# Designing a minibinder against a bacterial cupin domain-containing protein

The target is a bacterial cupin domain-containing protein.

Target sequence: MNGFTIVHMDDFERPFPKWALARKALGLQAFGMNITELPPGETIPEHDEVDRDQEEVFVVLSGDATMVIDGAEHAAPAGTFVRLDPEPQRTIVNTGEDACVVLLVSAPRTSGYTPIEWA

Starting binder sequence: ESPEEARERLVRELRRALRRLLREAGPGITADELEQAVAAEEYPRSGVSAQEFQELLYDAVAGDDRIARAVERNR

Computed backbone of the complex, before any changes:
């Protein structure tokens, strides 16, 4: 391996049907990334990310979803990006009629990344 | 407890929970139902991120032939 990994998502490990383990397949060490594929009406457990102090992003890659953040519903059709601080309670539910594919990306706020300030 | 020891403990706890849930379930429990059941019980007290939890579940399943066969059979 000479500094890169290329793998198609069809080859990700899926111990359970809804989760595809991108971080494992890529060997990511600097941040987390996984895919959840939700059948209509399905969701993931409602949660926060305070235990690891994580900034988290959901990206709806296909289908029609609804983000639920601290009990409030937000439409999240394909192409929606959602960024969350660790504290809000969040989940995402497939409110459409087709399978919904969601990319999750996260890292602790203490991960060592500092945005470059462009002056 | 070191981070490696904590990880091994969590994997053992997940295996134990998965074995119990498989034993208690009727013959028709699906892989999705099993995942939802174990997550409902174990994730809130795990102290890990949602993504870390899914990777621990993978390790729990992959490291136990009986669990792995049950998940594959009921997929």

Every structure and every effect on binding described here is predicted by computation rather than measured.

## Round 1: E35→D, Q51→H

Binder E35, in helix 2, touches target F16 and hydrogen-bonds to W19. Binder Q51, in helix 3, lies against target G32, M33 and N34, hydrogen-bonding to M33, N34 and S106.

Predicted affinity increases, and this becomes the working design. D35 keeps only target F16, and H51 only G32, while binder S49, E55 and Y58 gain contacts. The lost hydrogen bonds make the gain hard to explain, and neither mutation can be credited alone.

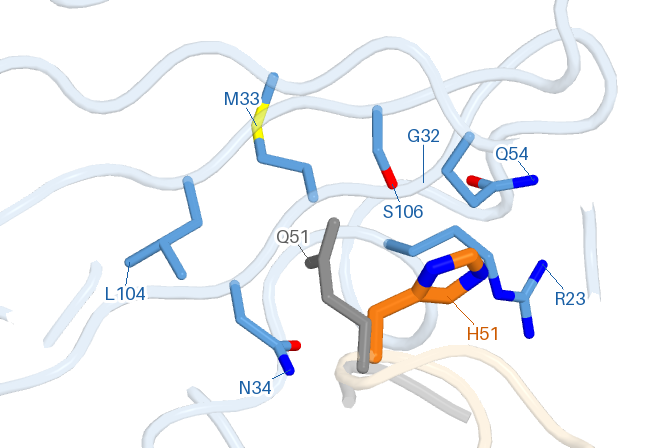
Binder Q51→H, with the old side chain gray, the new one orange, and target residues including G32, M33, N34 and S106 blue. The close-ups each come from a single predicted structure, whose polar contacts are dashed; the description keeps to bonds found in a majority of the models.

## Round 2: A50→L

Binder A50, in helix 3, meets the target only through a backbone hydrogen bond to E49.

The mutation is predicted to be advantageous and is kept. L50 preserves that bond and reaches target W19, P45 and H47. The larger hydrophobic side chain probably covers ring surfaces that alanine leaves exposed.

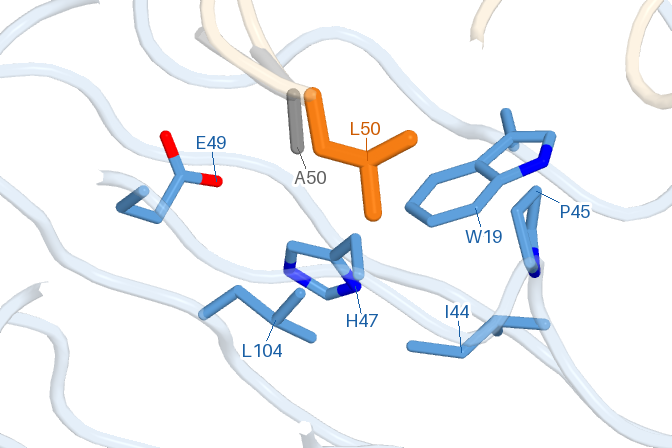
Binder A50→L beside target W19, P45, H47 and E49.

## Round 3: D35→S, V61→I

Binder D35 and V61, in helices 2 and 3, both touch target F16.

This variant is less likely to bind, by the model, and is dropped. Both replacements retain target F16, and I61 adds P15. The contacts do not explain the decline, though losing aspartate's charge or fitting a bulkier isoleucine could carry a cost.

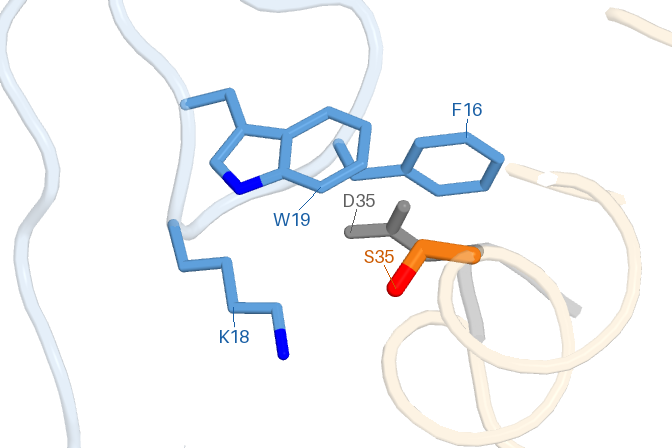
Binder D35→S near target F16, K18 and W19.

## Round 4: D32→S, V71→I

Binder D32, in helix 2, only grazes target P17, while binder V71, in helix 4, rests against target F16.

Predicted affinity increases, and both mutations join the working design. S32 hydrogen-bonds to target E42, and I71 stays on F16, which binder V38 now touches instead of V61. Offering a hydroxyl rather than a like charge to glutamate plausibly helps, but isoleucine may also contribute.

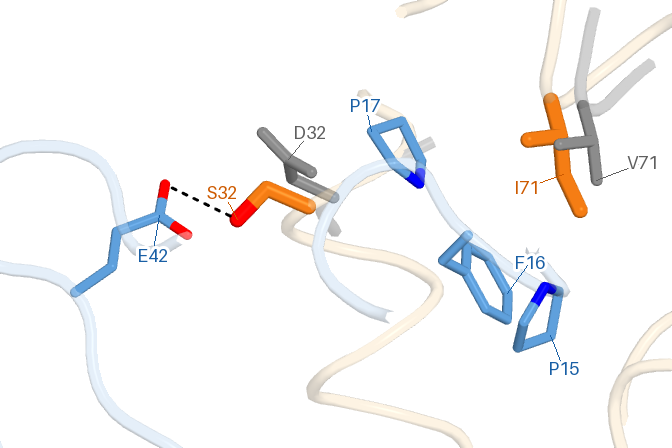
Binder V71→I and D32→S with target F16, P17 and E42.

## Round 5: A31→I, D35→Q, A39→M

Along binder helix 2, A31 touches target P17, D35 touches target F16, and A39 just brushes target P45.

The combination is predicted to be strongly damaging and is discarded. I31 adds target F16, Q35 retains it, and M39 settles against P45, but binder Q54 loses its hydrogen bond to target W19. Enlarging these side chains together may displace neighboring parts of the interface.

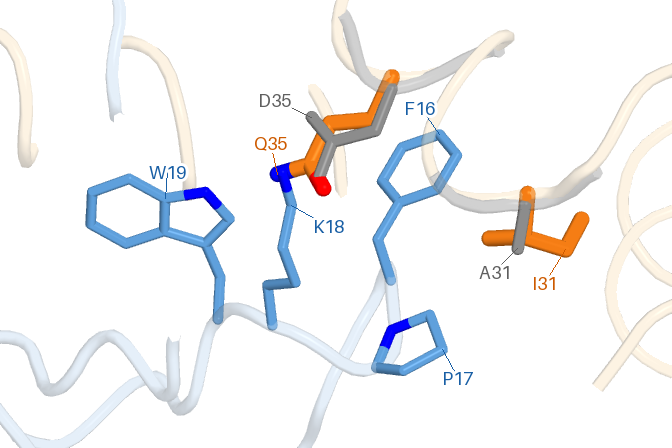
Binder D35→Q and A31→I beside target F16, P17, K18 and W19.

## Round 6: E55→Y

Binder E55, in helix 3, touches target L21 and forms a salt bridge with R23.

Predicted affinity decreases sharply, so glutamate stays. Y55 hydrogen-bonds to target N34 and the backbone of R23 and K24, but the R23 salt bridge disappears, as does that between binder D59 and target K24. Charge pairing seems to matter more on this basic patch than added neutral contacts.

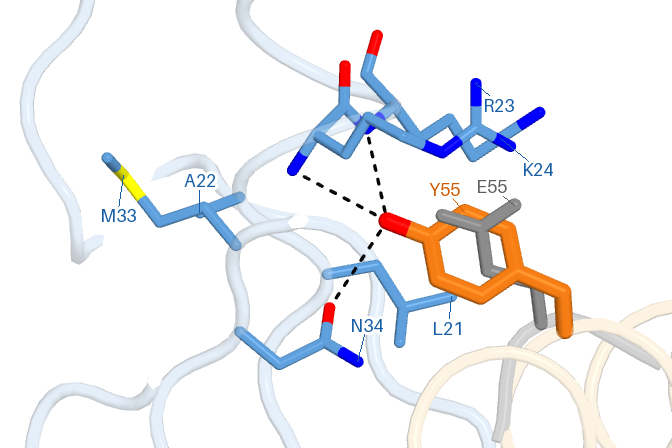
Binder E55→Y among target L21, R23, K24 and N34.

## Round 7: E4→R, A39→V, Q54→L

Binder E4, in helix 1, has no consistent target contact, and A39 hardly reaches target P45. Binder Q54, in helix 3, lies against target W19 and hydrogen-bonds to it.

The result is more likely to bind, by the model, and all three mutations carry forward. V39 contacts target P45 and L54 contacts target W19, while R4 remains unengaged. Binder D35 now hydrogen-bonds to target W19, and H51 to target N34, although L50 loses target W19 and P45. Nonpolar side chains probably suit these rings, but their individual effects are unresolved.

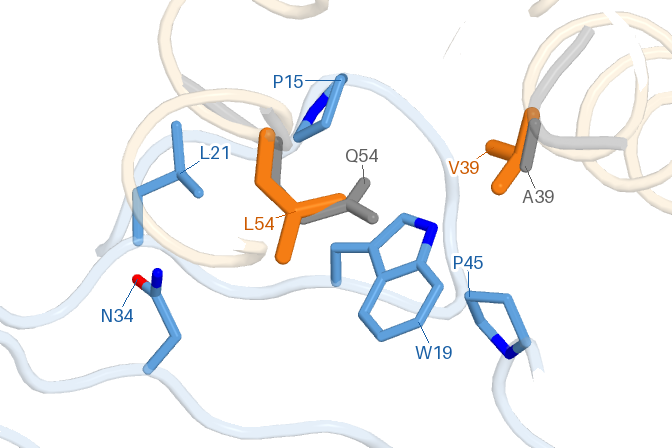
Binder Q54→L and A39→V with target W19, L21 and P45.

## Round 8: A31→V, S49→D, L50→A

Binder A31 touches target P17, and S49, in the loop before helix 3, touches target R52 and Q54. Binder L50 contacts target H47 and makes a backbone hydrogen bond to E49.

Predicted affinity decreases steeply, leaving the working design unchanged. V31 adds target F16, but D49 and A50 scarcely reach the target. Undoing round 2's leucine is a likely contributor, though the other mutations may share the cost.

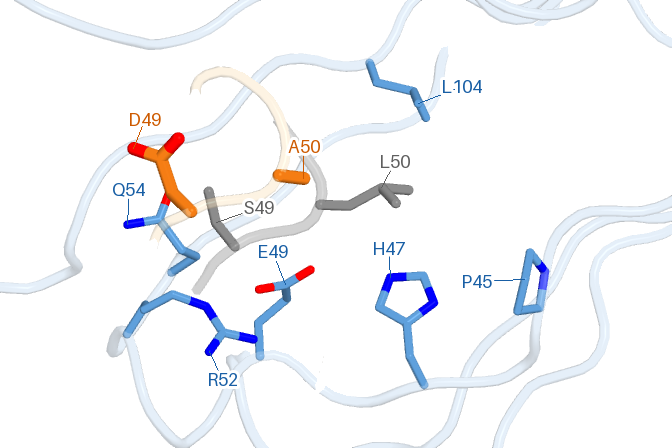
Binder S49→D and L50→A near target H47, E49, R52 and Q54.

## Round 9: L18→F, D35→A

Binder L18, in helix 1, skims target F16. Binder D35 touches the same ring and hydrogen-bonds to target W19.

This pair is much less likely to bind, by the model, and is set aside. F18 and A35 both contact target F16, but binder L34 and V38 lose it, and the W19 hydrogen bond goes. The new phenylalanine may crowd an already occupied surface.

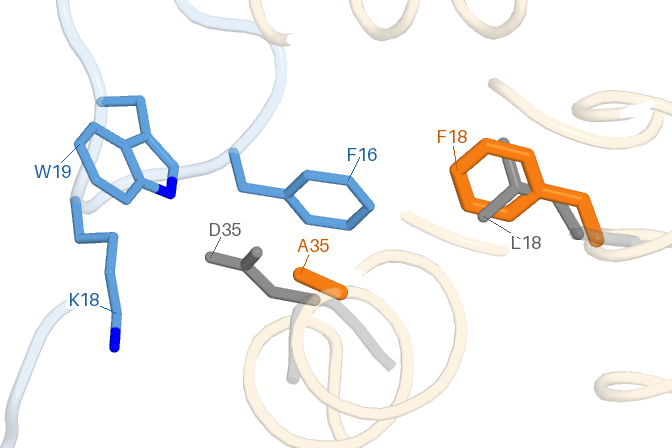
Binder D35→A and L18→F around target F16, K18 and W19.

## Round 10: S49→I, E52→D

Binder S49 sits against target R52 and Q54, while binder E52, in helix 3, forms a salt bridge with target R52.

The mutations are predicted to be severely damaging and are not kept. The model cannot place this binder reliably, so its contacts are unknown. A branched residue might strain the loop, or the shorter acid might reach the arginine poorly, but both ideas are conjecture.

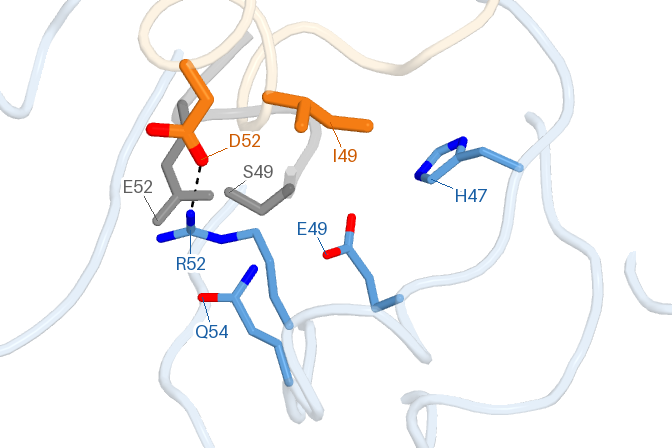
Binder S49→I and E52→D with target H47, E49, R52 and Q54.

## Round 11: D35→S, L54→M

Binder D35 and L54 share target W19, the former hydrogen-bonding to it and the latter resting against it.

Predicted affinity decreases, and the working design stands. M54 maintains the W19 contact, whereas S35 touches target F16 without the hydrogen bond. Serine also features in round 3's decline, when there is no such bond to lose, so aspartate may offer something more, perhaps its charge.

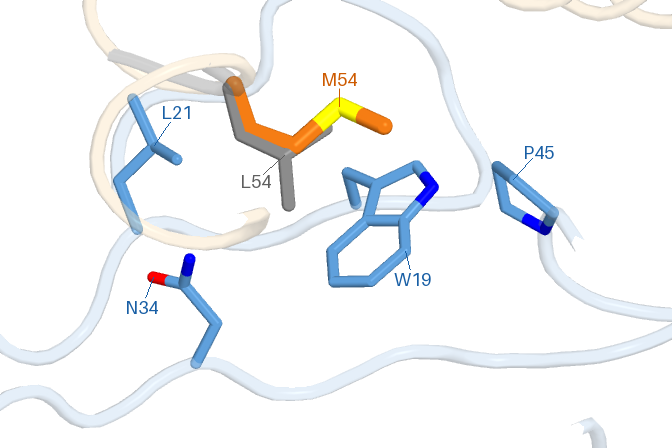
Binder L54→M beside target W19, L21, N34 and P45.

## Round 12: H51→Y, Y58→W, D59→N

In helix 3, binder H51 touches target G32, M33, N34 and L104, hydrogen-bonding to N34 and S106. Binder Y58 hydrogen-bonds to target E13 and touches R14, P15, L21 and K24. Binder D59 currently has no stable partner.

The variant is less likely to bind, by the model, and is dropped. Y51 hydrogen-bonds instead to target E56 and the V105 backbone, W58 loses the bond to target E13, and N59 stays unengaged. Binder S49 and L50 also lose interactions, suggesting that larger rings shift the helix.

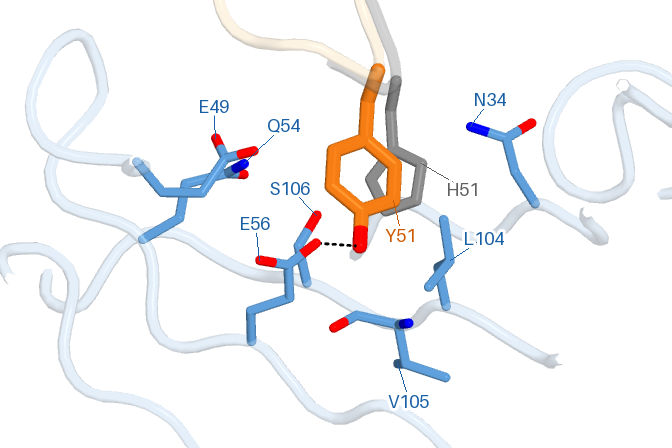
Binder H51→Y among target N34, E56, L104, V105 and S106.

## Round 13: L54→K, D59→Y

Binder L54 lies against target W19, while D59 makes no lasting contact.

The pair is predicted to be damaging and is left behind. K54 retains target W19 and hydrogen-bonds to T36, and Y59 reaches target K24. Partly burying a charged lysine may cost more than its hydrogen bond returns, although the tyrosine's effect cannot be separated.

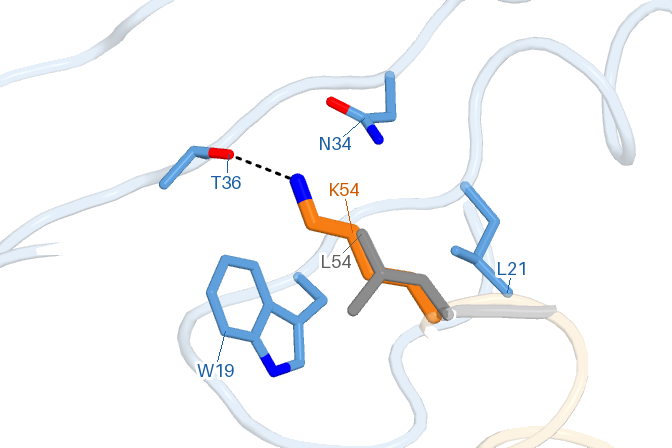
Binder L54→K near target W19, L21, N34 and T36.

## Round 14: E55→A, V61→A

Binder E55 forms its salt bridge with target R23, and V61 only lightly touches target P15 and F16.

Predicted affinity decreases greatly, so neither alanine is kept. A55 makes only glancing contact, A61 has no consistent partner, and binder S49 loses target R52 and Q54. Together with round 6, this points to the missing salt bridge as the likelier cause.

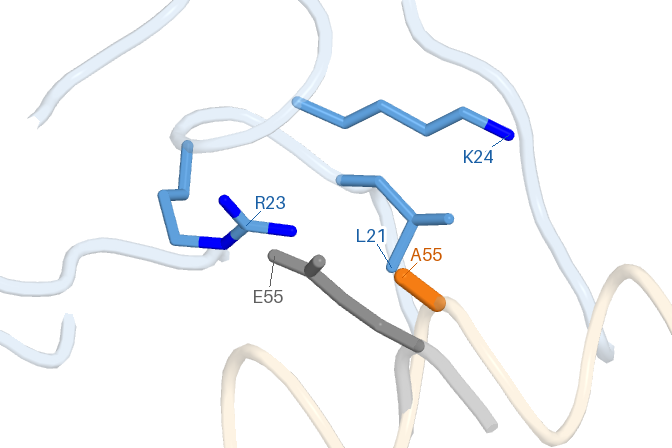
Binder E55→A beside target L21, R23 and K24.

## Round 15: A31→W

Binder A31 presents its small methyl side chain near target P17.

With tryptophan, the design is less likely to bind, by the model, and alanine remains. W31 spreads across target F16, P17 and K18 with no contacts lost elsewhere, so contacts alone do not explain the result. Rounds 5 and 8 also enlarge this position, consistent with a preference for something small.

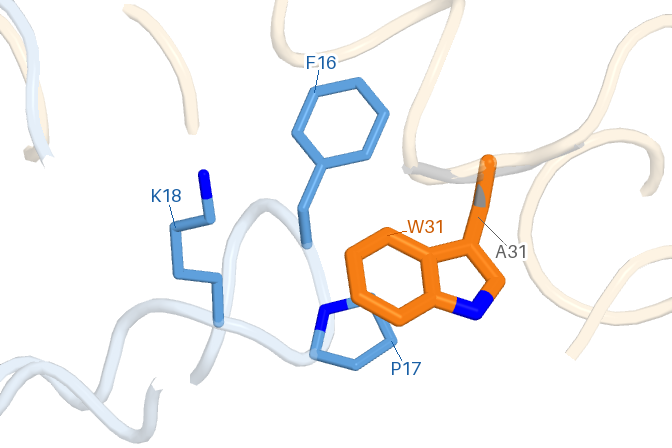
Binder A31→W with target F16, P17 and K18.

## Round 16: Y43→N, L50→R, R75→K

Binder Y43, in helix 2, covers target P45 and H47, and binder L50 also touches H47. The binder's terminal R75 grazes target P17.

These mutations are predicted to be highly damaging and are discarded. N43 loses steady contact, R50 keeps leucine's contacts and hydrogen-bonds to the target P45 backbone, and K75 meets target P17. Removing aromatic and hydrophobic cover around target H47 probably outweighs these additions.

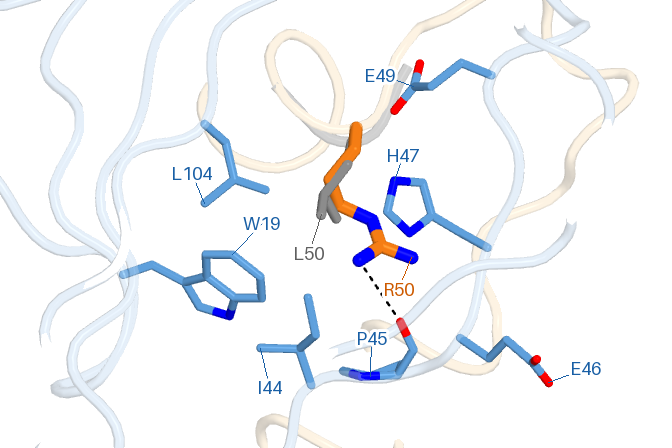
Binder L50→R near target W19, P45, H47 and E49.

## The best design

The working design from round 7 is the best overall and is far more likely to bind than the starting design, by the model. It carries E4→R, D32→S, E35→D, A39→V, A50→L, Q51→H, Q54→L and V71→I, and its interface is predicted with confidence.

Final binder sequence: ESPREARERLVRELRRALRRLLREAGPGITASELDQAVVAEEYPRSGVSLHEFLELLYDAVAGDDRIARAIERNR

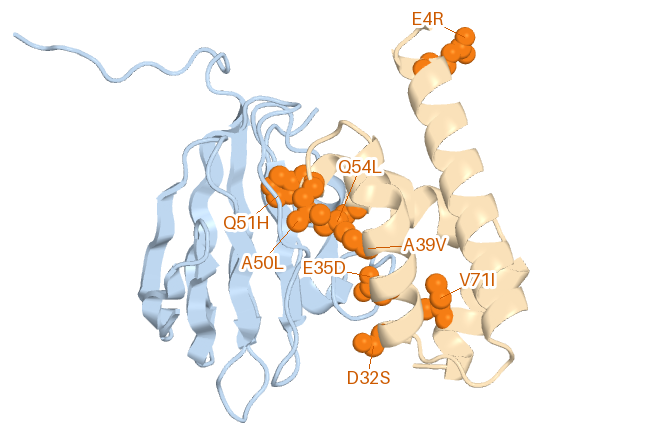
The whole final complex, with the target pale blue, the binder pale orange, and side chains that differ from the start as orange spheres.

## What this target wants from a binder

The predictions favor hydrophobic cover for the target's rings, mostly from helices 2 and 3. Binder L34, V38, L57 and I71 surround target F16, binder L54 meets target W19, and binder V39, Y43 and L50 cover the target's P45–H47 patch. Among the retained mutations, only leucine at 50 shows its predicted benefit in isolation.

Around these patches, they favor matched polar partners, most clearly binder E55 opposite target R23. With less direct support, they also favor binder E52 opposite target R52, S32 near target E42, D35 beside target W19, H51 at target N34 and S106, and Y58 at target E13.

The predictions argue for keeping binder positions 31 and 49 small, and against removing the acids at 35 or 55. Positive charges at 50 or 54 and bulkier residues at 18, 51 or 58 also look unfavorable, though these appear only in combinations. Extra contacts alone are a poor guide, since several variants gain them while predicted affinity decreases.